Antibody variants against a ribosome-associated protein

The target was a ribosome-associated protein from Betaproteobacteria: MSIVIEVRGDHIQLDQALKTTGLCHSGGFAHAEIEAGRVEVDGSVELRKRAKLRPGQRIAYGGETIELVAPKAS

The starting binder was an antibody Fv: VH: QVQLVQSGAEVKKPGSSVKVSCKASGGTSSYDASSWVRQAPGQGLEYLGWIVVNFIVYKYNEKFKGRVTITADKSTSTAYMELSSLRSEDTAVYYCARSYHSDYYFRQARYWGQGTMVTVSS VL: DVVMTQSPLSLPVTLGQPASISCRSSQSLPYYYRGYDLYWFQQRPGQSPRRLIYKVSNRDSGVPDRFSGSGSGTDFTLKISRVEAEDVGVYYCMQVFQTPYTFGQGTKLEIK

Computed backbone of the complex, before any changes:
Amino acid sequence: MSIVIEVRGDHIQLDQALKTTGLCHSGGFAHAEIEAGRVEVDGSVELRKRAKLRPGQRIAYGGETIELVAPKAS
Amino acid sequence: QVQLVQSGAEVKKPGSSVKVSCKASGGTSSYDASSWVRQAPGQGLEYLGWIVVNFIVYKYNEKFKGRVTITADKSTSTAYMELSSLRSEDTAVYYCARSYHSDYYFRQARYWGQGTMVTVSS
Amino acid sequence: DVVMTQSPLSLPVTLGQPASISCRSSQSLPYYYRGYDLYWFQQRPGQSPRRLIYKVSNRDSGVPDRFSGSGSGTDFTLKISRVEAEDVGVYYCMQVFQTPYTFGQGTKLEIK
């Protein structure tokens, strides 16, 4: 199964997604990994450190996949 | 120093579900991760999954094929693990574990609960 | 999945003597900021697991300095310089690099 992020607003920034999943231990480390071209969004390398990502998108990094989803209706 | 207190032992029939709670006290943070690990009698440790309590970020072990659900209630500092469609091989002690947020390891299982025995028998 | 293989699985040790536990991963663990994502846990009889070592070689607070960890790549070692009676239990290594996170089978340390 992928790592899942329930996006609570209209977006989450790429660096925040890498930090909140624990794949990157700090914002600075996340920025360096993104700038090095090691992070893909929806199958393409993403170099924008604070790219706004929304439900339905996927991130690939470090052998992991992150799925962004809408919050579940209760 | 974080203390984790889990709900009591349960005896369940095959096909039913169990939900184990884990209440944290002492020094929790917004990046705390709640992890769940089980140990069948006489066996080693098996990782079930984790959730970051304040951000609703989670990952489950694929072995459980959607039978595991990990949730959290940040207002009570309590995490929950629910295992559905129980089988006899699910008989185990279930542990919750947590890490304080740090710059590098909030999923490290630094603090452990006392364990909850779940027995699945017909 | 990354398979963690411990050796030995059973380790009888004379009180006061050193002990060494090996953990080998099926894939090379990457070197990240400040080390590898390799951890050691101790489970004393009847107790919950307790983290001893994080990131290969860093002792947790309250862990005696007779415990040490080392290694790189695929091969990691936990050493106890002088085994005490309270060290009886099962020791597990764990990788936190690739999901599912996995433990070694455990090494049961006993006083002979």

HC and LC mark the binder's heavy and light chains, each numbered sequentially. At the site, HC Ile56 and Tyr58 in CDR-H2 paired backbone to backbone with target strand residues Glu6 and Val4. HC Tyr31, Phe55, Val57 and Phe106 covered the target's mostly helical stretch from Lys19 to Gly22. All structures and effects here were predicted by a model, and none was checked by experiment.

(1) Tyrosine in place of HC Phe106 and threonine in place of HC Arg107 were computed to be strongly unfavorable. In CDR-H3, the phenylalanine had rested against target Thr21 and Gly22, while the arginine grazed Gly22. No reliable complex emerged, and neither mutation could be blamed alone.

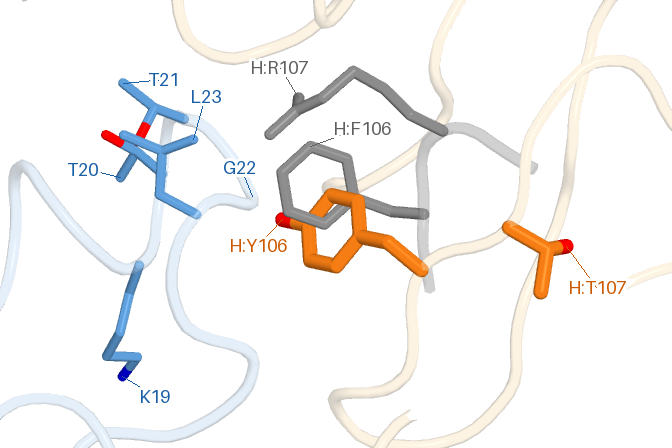
HC Phe106 to tyrosine and Arg107 to threonine near target Lys19 through Leu23, with old side chains gray, new ones orange and target residues blue. In every panel, a dashed line is a polar contact in that particular model; a bond that most other predictions lack is treated as absent in the text.

(2) Histidine in place of HC Arg107, with asparagine in place of LC Thr99, made binding much less likely, by the model. The CDR-L3 threonine had hydrogen-bonded to target Glu64 through backbone and side chain. The variant's placement was too uncertain to show what became of those bonds.

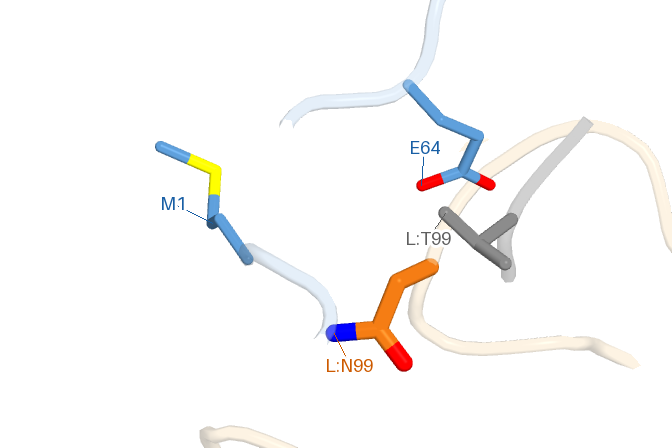
LC Thr99 to asparagine, beside target Met1 and Glu64.

(3) Threonines in place of HC Phe55 and Phe106 were computed to be highly unfavorable. The two rings had covered target Thr20 through Gly22. Small polar side chains probably could not fill that space, although there was no dependable structure to confirm it.

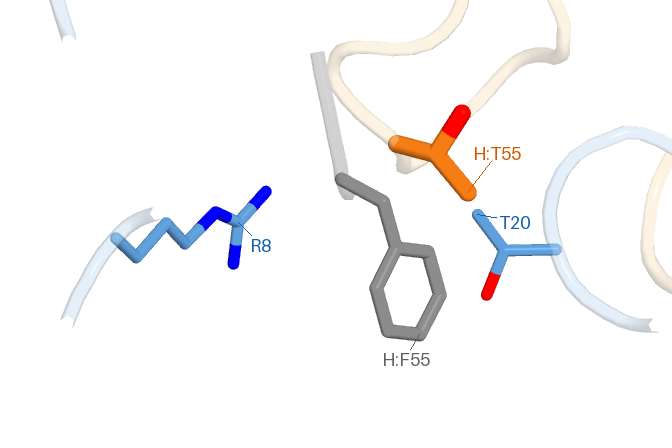
HC Phe55 to threonine, near target Arg8 and Thr20.

(4) With arginine in place of HC Val57 and asparagine in place of HC Asp103, predicted binding became far less likely. The valine had nestled among target Ile5, Thr20 and Thr21, whereas the aspartate only brushed target His25. No clear arrangement resulted, perhaps because a long, charged side chain fitted the valine's niche poorly.

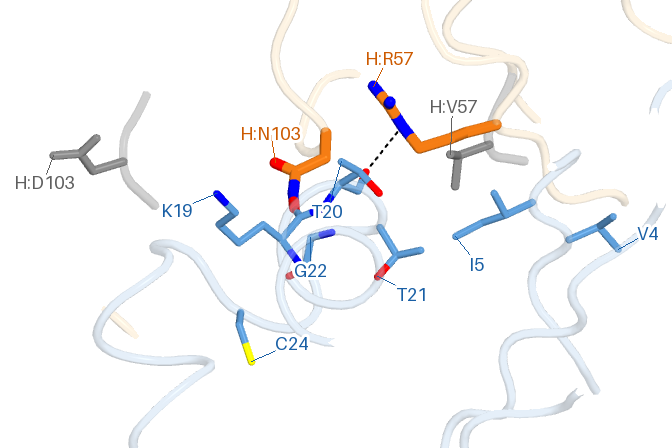
HC Val57 to arginine and Asp103 to asparagine, with target Ile5, Thr20, Thr21 and their neighbors.

(5) Aspartate in place of HC Tyr104 and serine in place of LC Thr99 were computed to be favorable, and this variant became the running best. The tyrosine had skimmed target His25; the aspartate made no lasting contact. The serine gave up the bonds to target Glu64 and just reached target Met1. These contacts did not explain the gain.

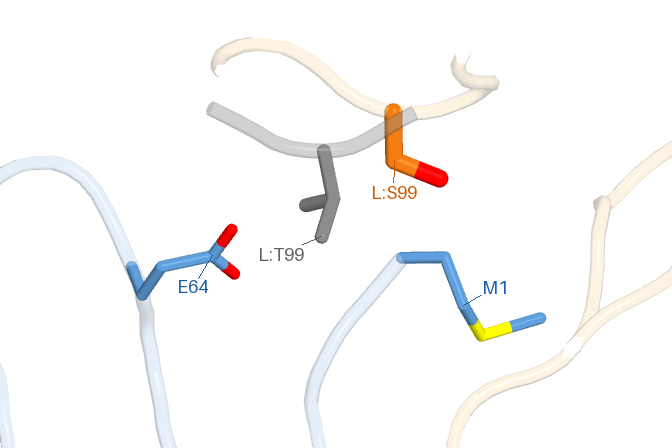
LC Thr99 to serine, beside target Met1 and Glu64.

(6) Phenylalanine in place of HC Tyr31 and arginine in place of LC Ser99 left the antibody much less likely to bind, by the model. The CDR-H1 tyrosine had lain against target Lys19 and Thr20. Losing its hydroxyl, or adding bulk near target Met1, might have mattered, but the new contacts were unresolved.

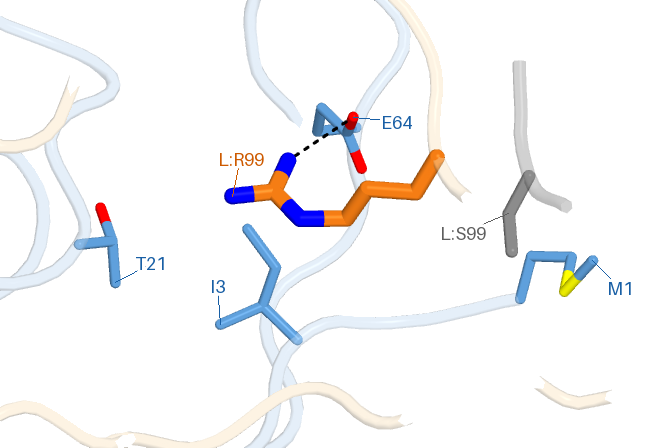
LC Ser99 to arginine, with target Met1, Ile3, Thr21 and Glu64.

(7) Methionine in place of LC Tyr32 and histidine in place of LC Tyr101 were computed to be very unfavorable. The first tyrosine had scarcely met target Gly62, and the second had no consistent target partner. Such sparse contacts could not explain why no credible complex formed.

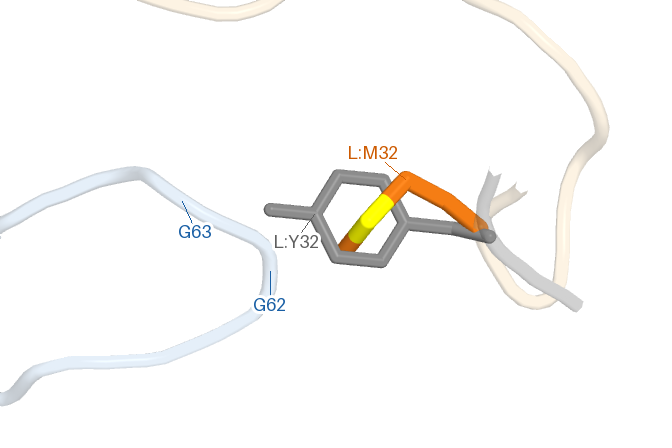
LC Tyr32 to methionine, near target Gly62 and Gly63.

(8) Asparagine in place of HC Ile56, with glycine in place of LC Arg34, was computed to be roughly neutral and was not kept. The asparagine preserved the backbone pairing and packing with target Glu6 and added a hydrogen bond to it. LC position 34 stayed unengaged, while LC Tyr33 gained contact with target His25, all without net benefit.

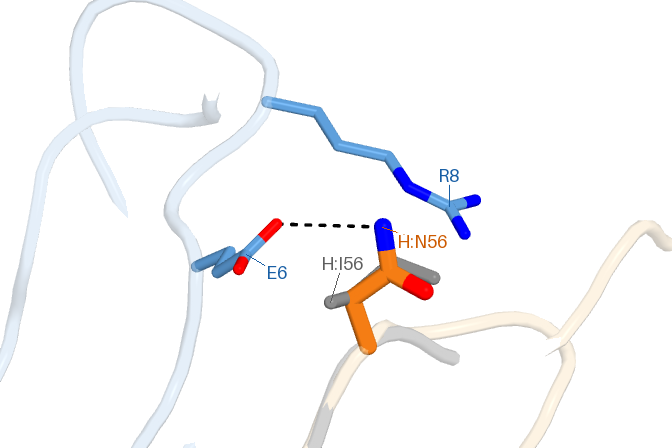
HC Ile56 to asparagine, beside target Glu6 and Arg8.

(9) Arginine in place of HC Tyr58 and leucine in place of HC Phe106 sharply lowered the modelled likelihood of binding. The tyrosine had lain across target Val4 and Glu6, and the phenylalanine against target Gly22. Losing flat aromatic surfaces was a plausible cause, though the variant could not be reliably positioned.

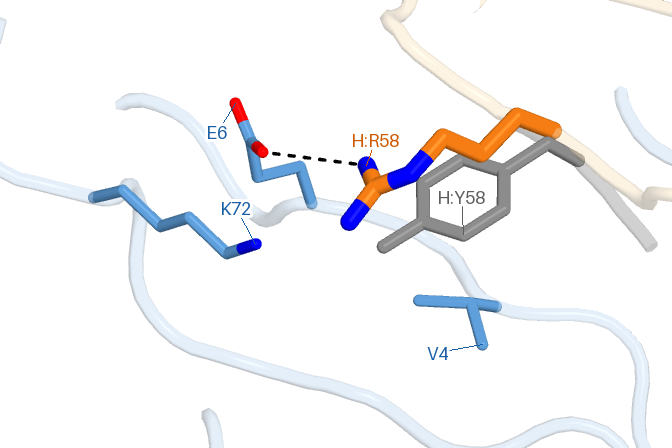
HC Tyr58 to arginine, with target Val4, Glu6 and Lys72.

(10) Asparagine in place of HC Val52 was computed to be favorable and joined the running best. Valine had only grazed target Thr20, whereas the amide hydrogen-bonded to its backbone, a likely reason for this single mutation's benefit. Elsewhere, HC Tyr58 gained a hydrogen bond to target Glu6, and LC Tyr33 one to the backbone of target Leu23, while HC Tyr31 lost its packing against target Thr20.

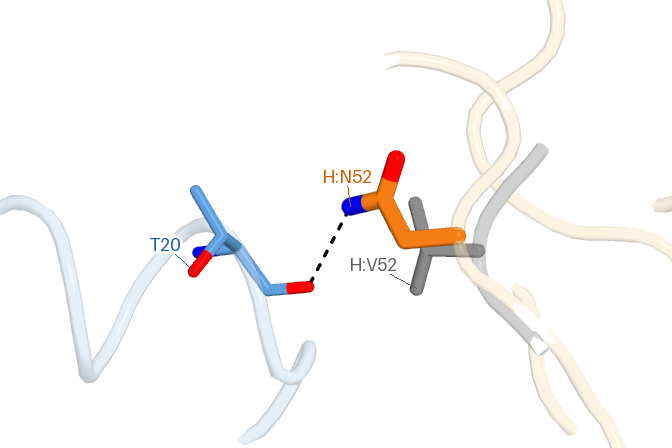
HC Val52 to asparagine, beside target Thr20.

(11) With tryptophan in place of HC Asn54 and leucine in place of HC Phe55, the model found binding far less likely. The asparagine had brushed target Arg8, and the phenylalanine had covered target Gln16 and Thr20. Without a trustworthy structure, added bulk and lost ring packing both remained possible causes.

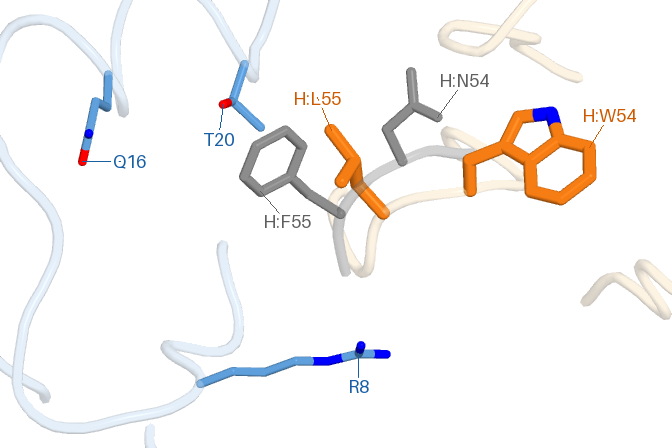
HC Asn54 to tryptophan and Phe55 to leucine, near target Arg8, Gln16 and Thr20.

(12) Glutamine in place of HC Asn52, again with leucine in place of HC Phe55, was computed to be strongly unfavorable. No convincing complex appeared. The longer amide may have missed the backbone of target Thr20, or the leucine shared with the previous variant may have been responsible.

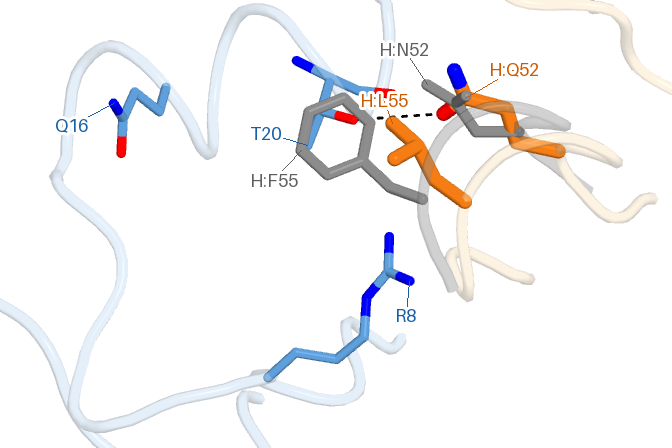
HC Asn52 to glutamine and Phe55 to leucine, near target Arg8, Gln16 and Thr20.

(13) Arginine in place of HC Ile56 and tryptophan in place of HC His101 left predicted binding about as likely, so the running best stood. The arginine kept the backbone pairing, formed a salt bridge with target Glu6 and leaned on target Arg8. Unlike the unengaged histidine, the tryptophan lay against target Gly22. However, HC Tyr105 lost that same contact and LC Tyr33 lost its bond to target Leu23, possibly cancelling the gains.

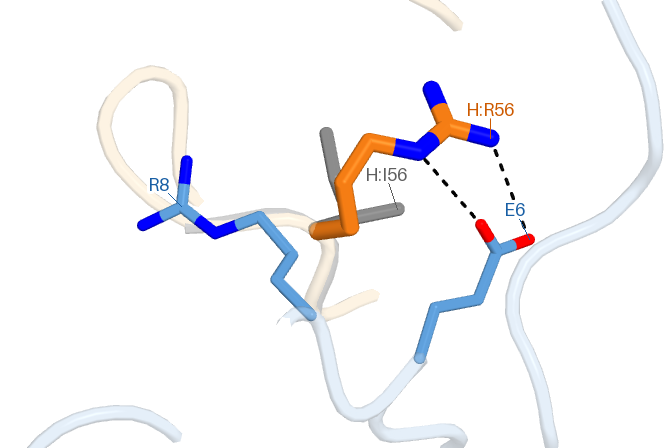
HC Ile56 to arginine, beside target Glu6 and Arg8.

(14) Threonine in place of HC Asn52 and leucine in place of HC Tyr105 were computed to be highly unfavorable. Threonine, perhaps too short, lost the bond to target Thr20, and leucine did not maintain the contact with target Gly22. HC Trp50, Tyr58 and Lys59 also lost interactions, suggesting wider loosening along CDR-H2.

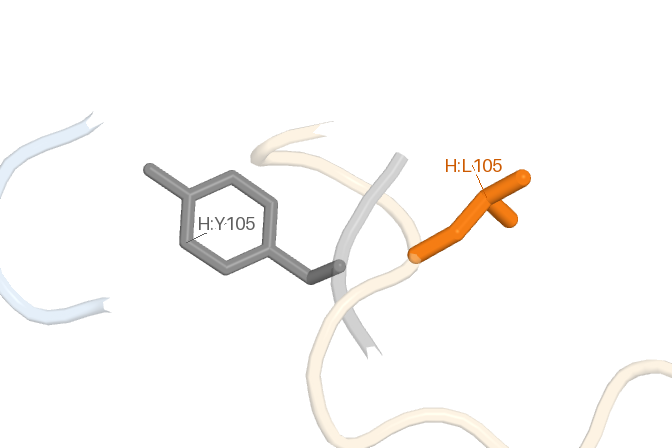
HC Tyr105 to leucine, with the old binder overlaid on the new pose and no target residue near enough to draw.

(15) Arginine in place of HC Tyr105 and aspartate in place of LC Tyr33 made binding more likely, by the model, and both were kept. The arginine only skimmed target Gly22 and Leu23. In CDR-L1, the aspartate replaced packing against target His25 with a hydrogen bond and stayed against target Phe29. LC Tyr32 took over the bond to target Leu23's backbone and added one to target Tyr61. This polar network may have supplied the gain, though neither mutation was tested alone.

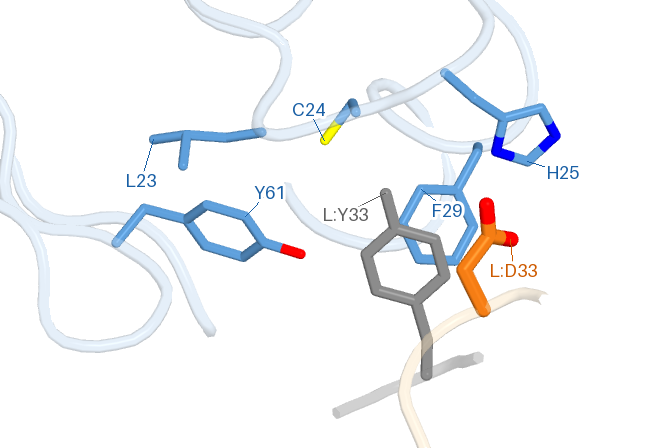
LC Tyr33 to aspartate, among target Leu23, Cys24, His25, Phe29 and Tyr61.

That variant was the best overall, with a confidently modelled interface and a far higher predicted likelihood of binding than the start: VH: QVQLVQSGAEVKKPGSSVKVSCKASGGTSSYDASSWVRQAPGQGLEYLGWINVNFIVYKYNEKFKGRVTITADKSTSTAYMELSSLRSEDTAVYYCARSYHSDDRFRQARYWGQGTMVTVSS VL: DVVMTQSPLSLPVTLGQPASISCRSSQSLPYYDRGYDLYWFQQRPGQSPRRLIYKVSNRDSGVPDRFSGSGSGTDFTLKISRVEAEDVGVYYCMQVFQSPYTFGQGTKLEIK

It carried HC Asn52, Asp104 and Arg105, with LC Asp33 and Ser99.

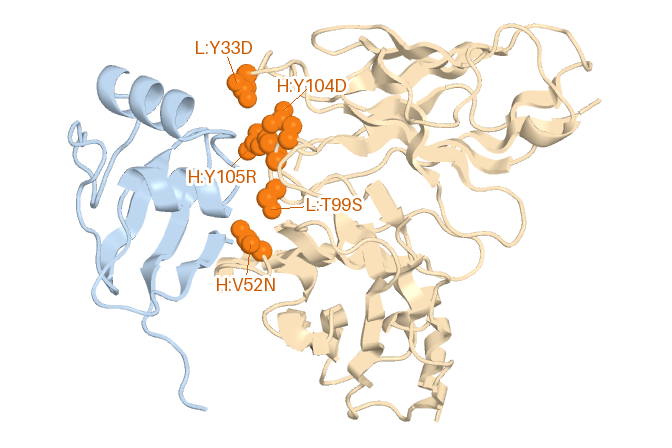
The final complex, with the target pale blue, the binder pale orange and mutated side chains as orange spheres.

Overall, the predictions favored a CDR-H2 paired with the target strand through the backbones of HC positions 56 and 58, with HC Trp50 against target Ile3 and HC Lys59 forming a salt bridge to target Glu64. HC position 56 tolerated polar or positive side chains. Around target Thr20 to Gly22, they favored a short amide at HC 52, compact valine at HC 57 and phenylalanines at HC 55 and 106. Near target Leu23 and His25, they favored hydrogen-bonding side chains at LC 32 and 33. The changes to avoid, judged only from paired mutations, included replacing those phenylalanines, HC Asn52, HC Arg107 or LC Tyr32, and putting arginine at HC 57 or 58.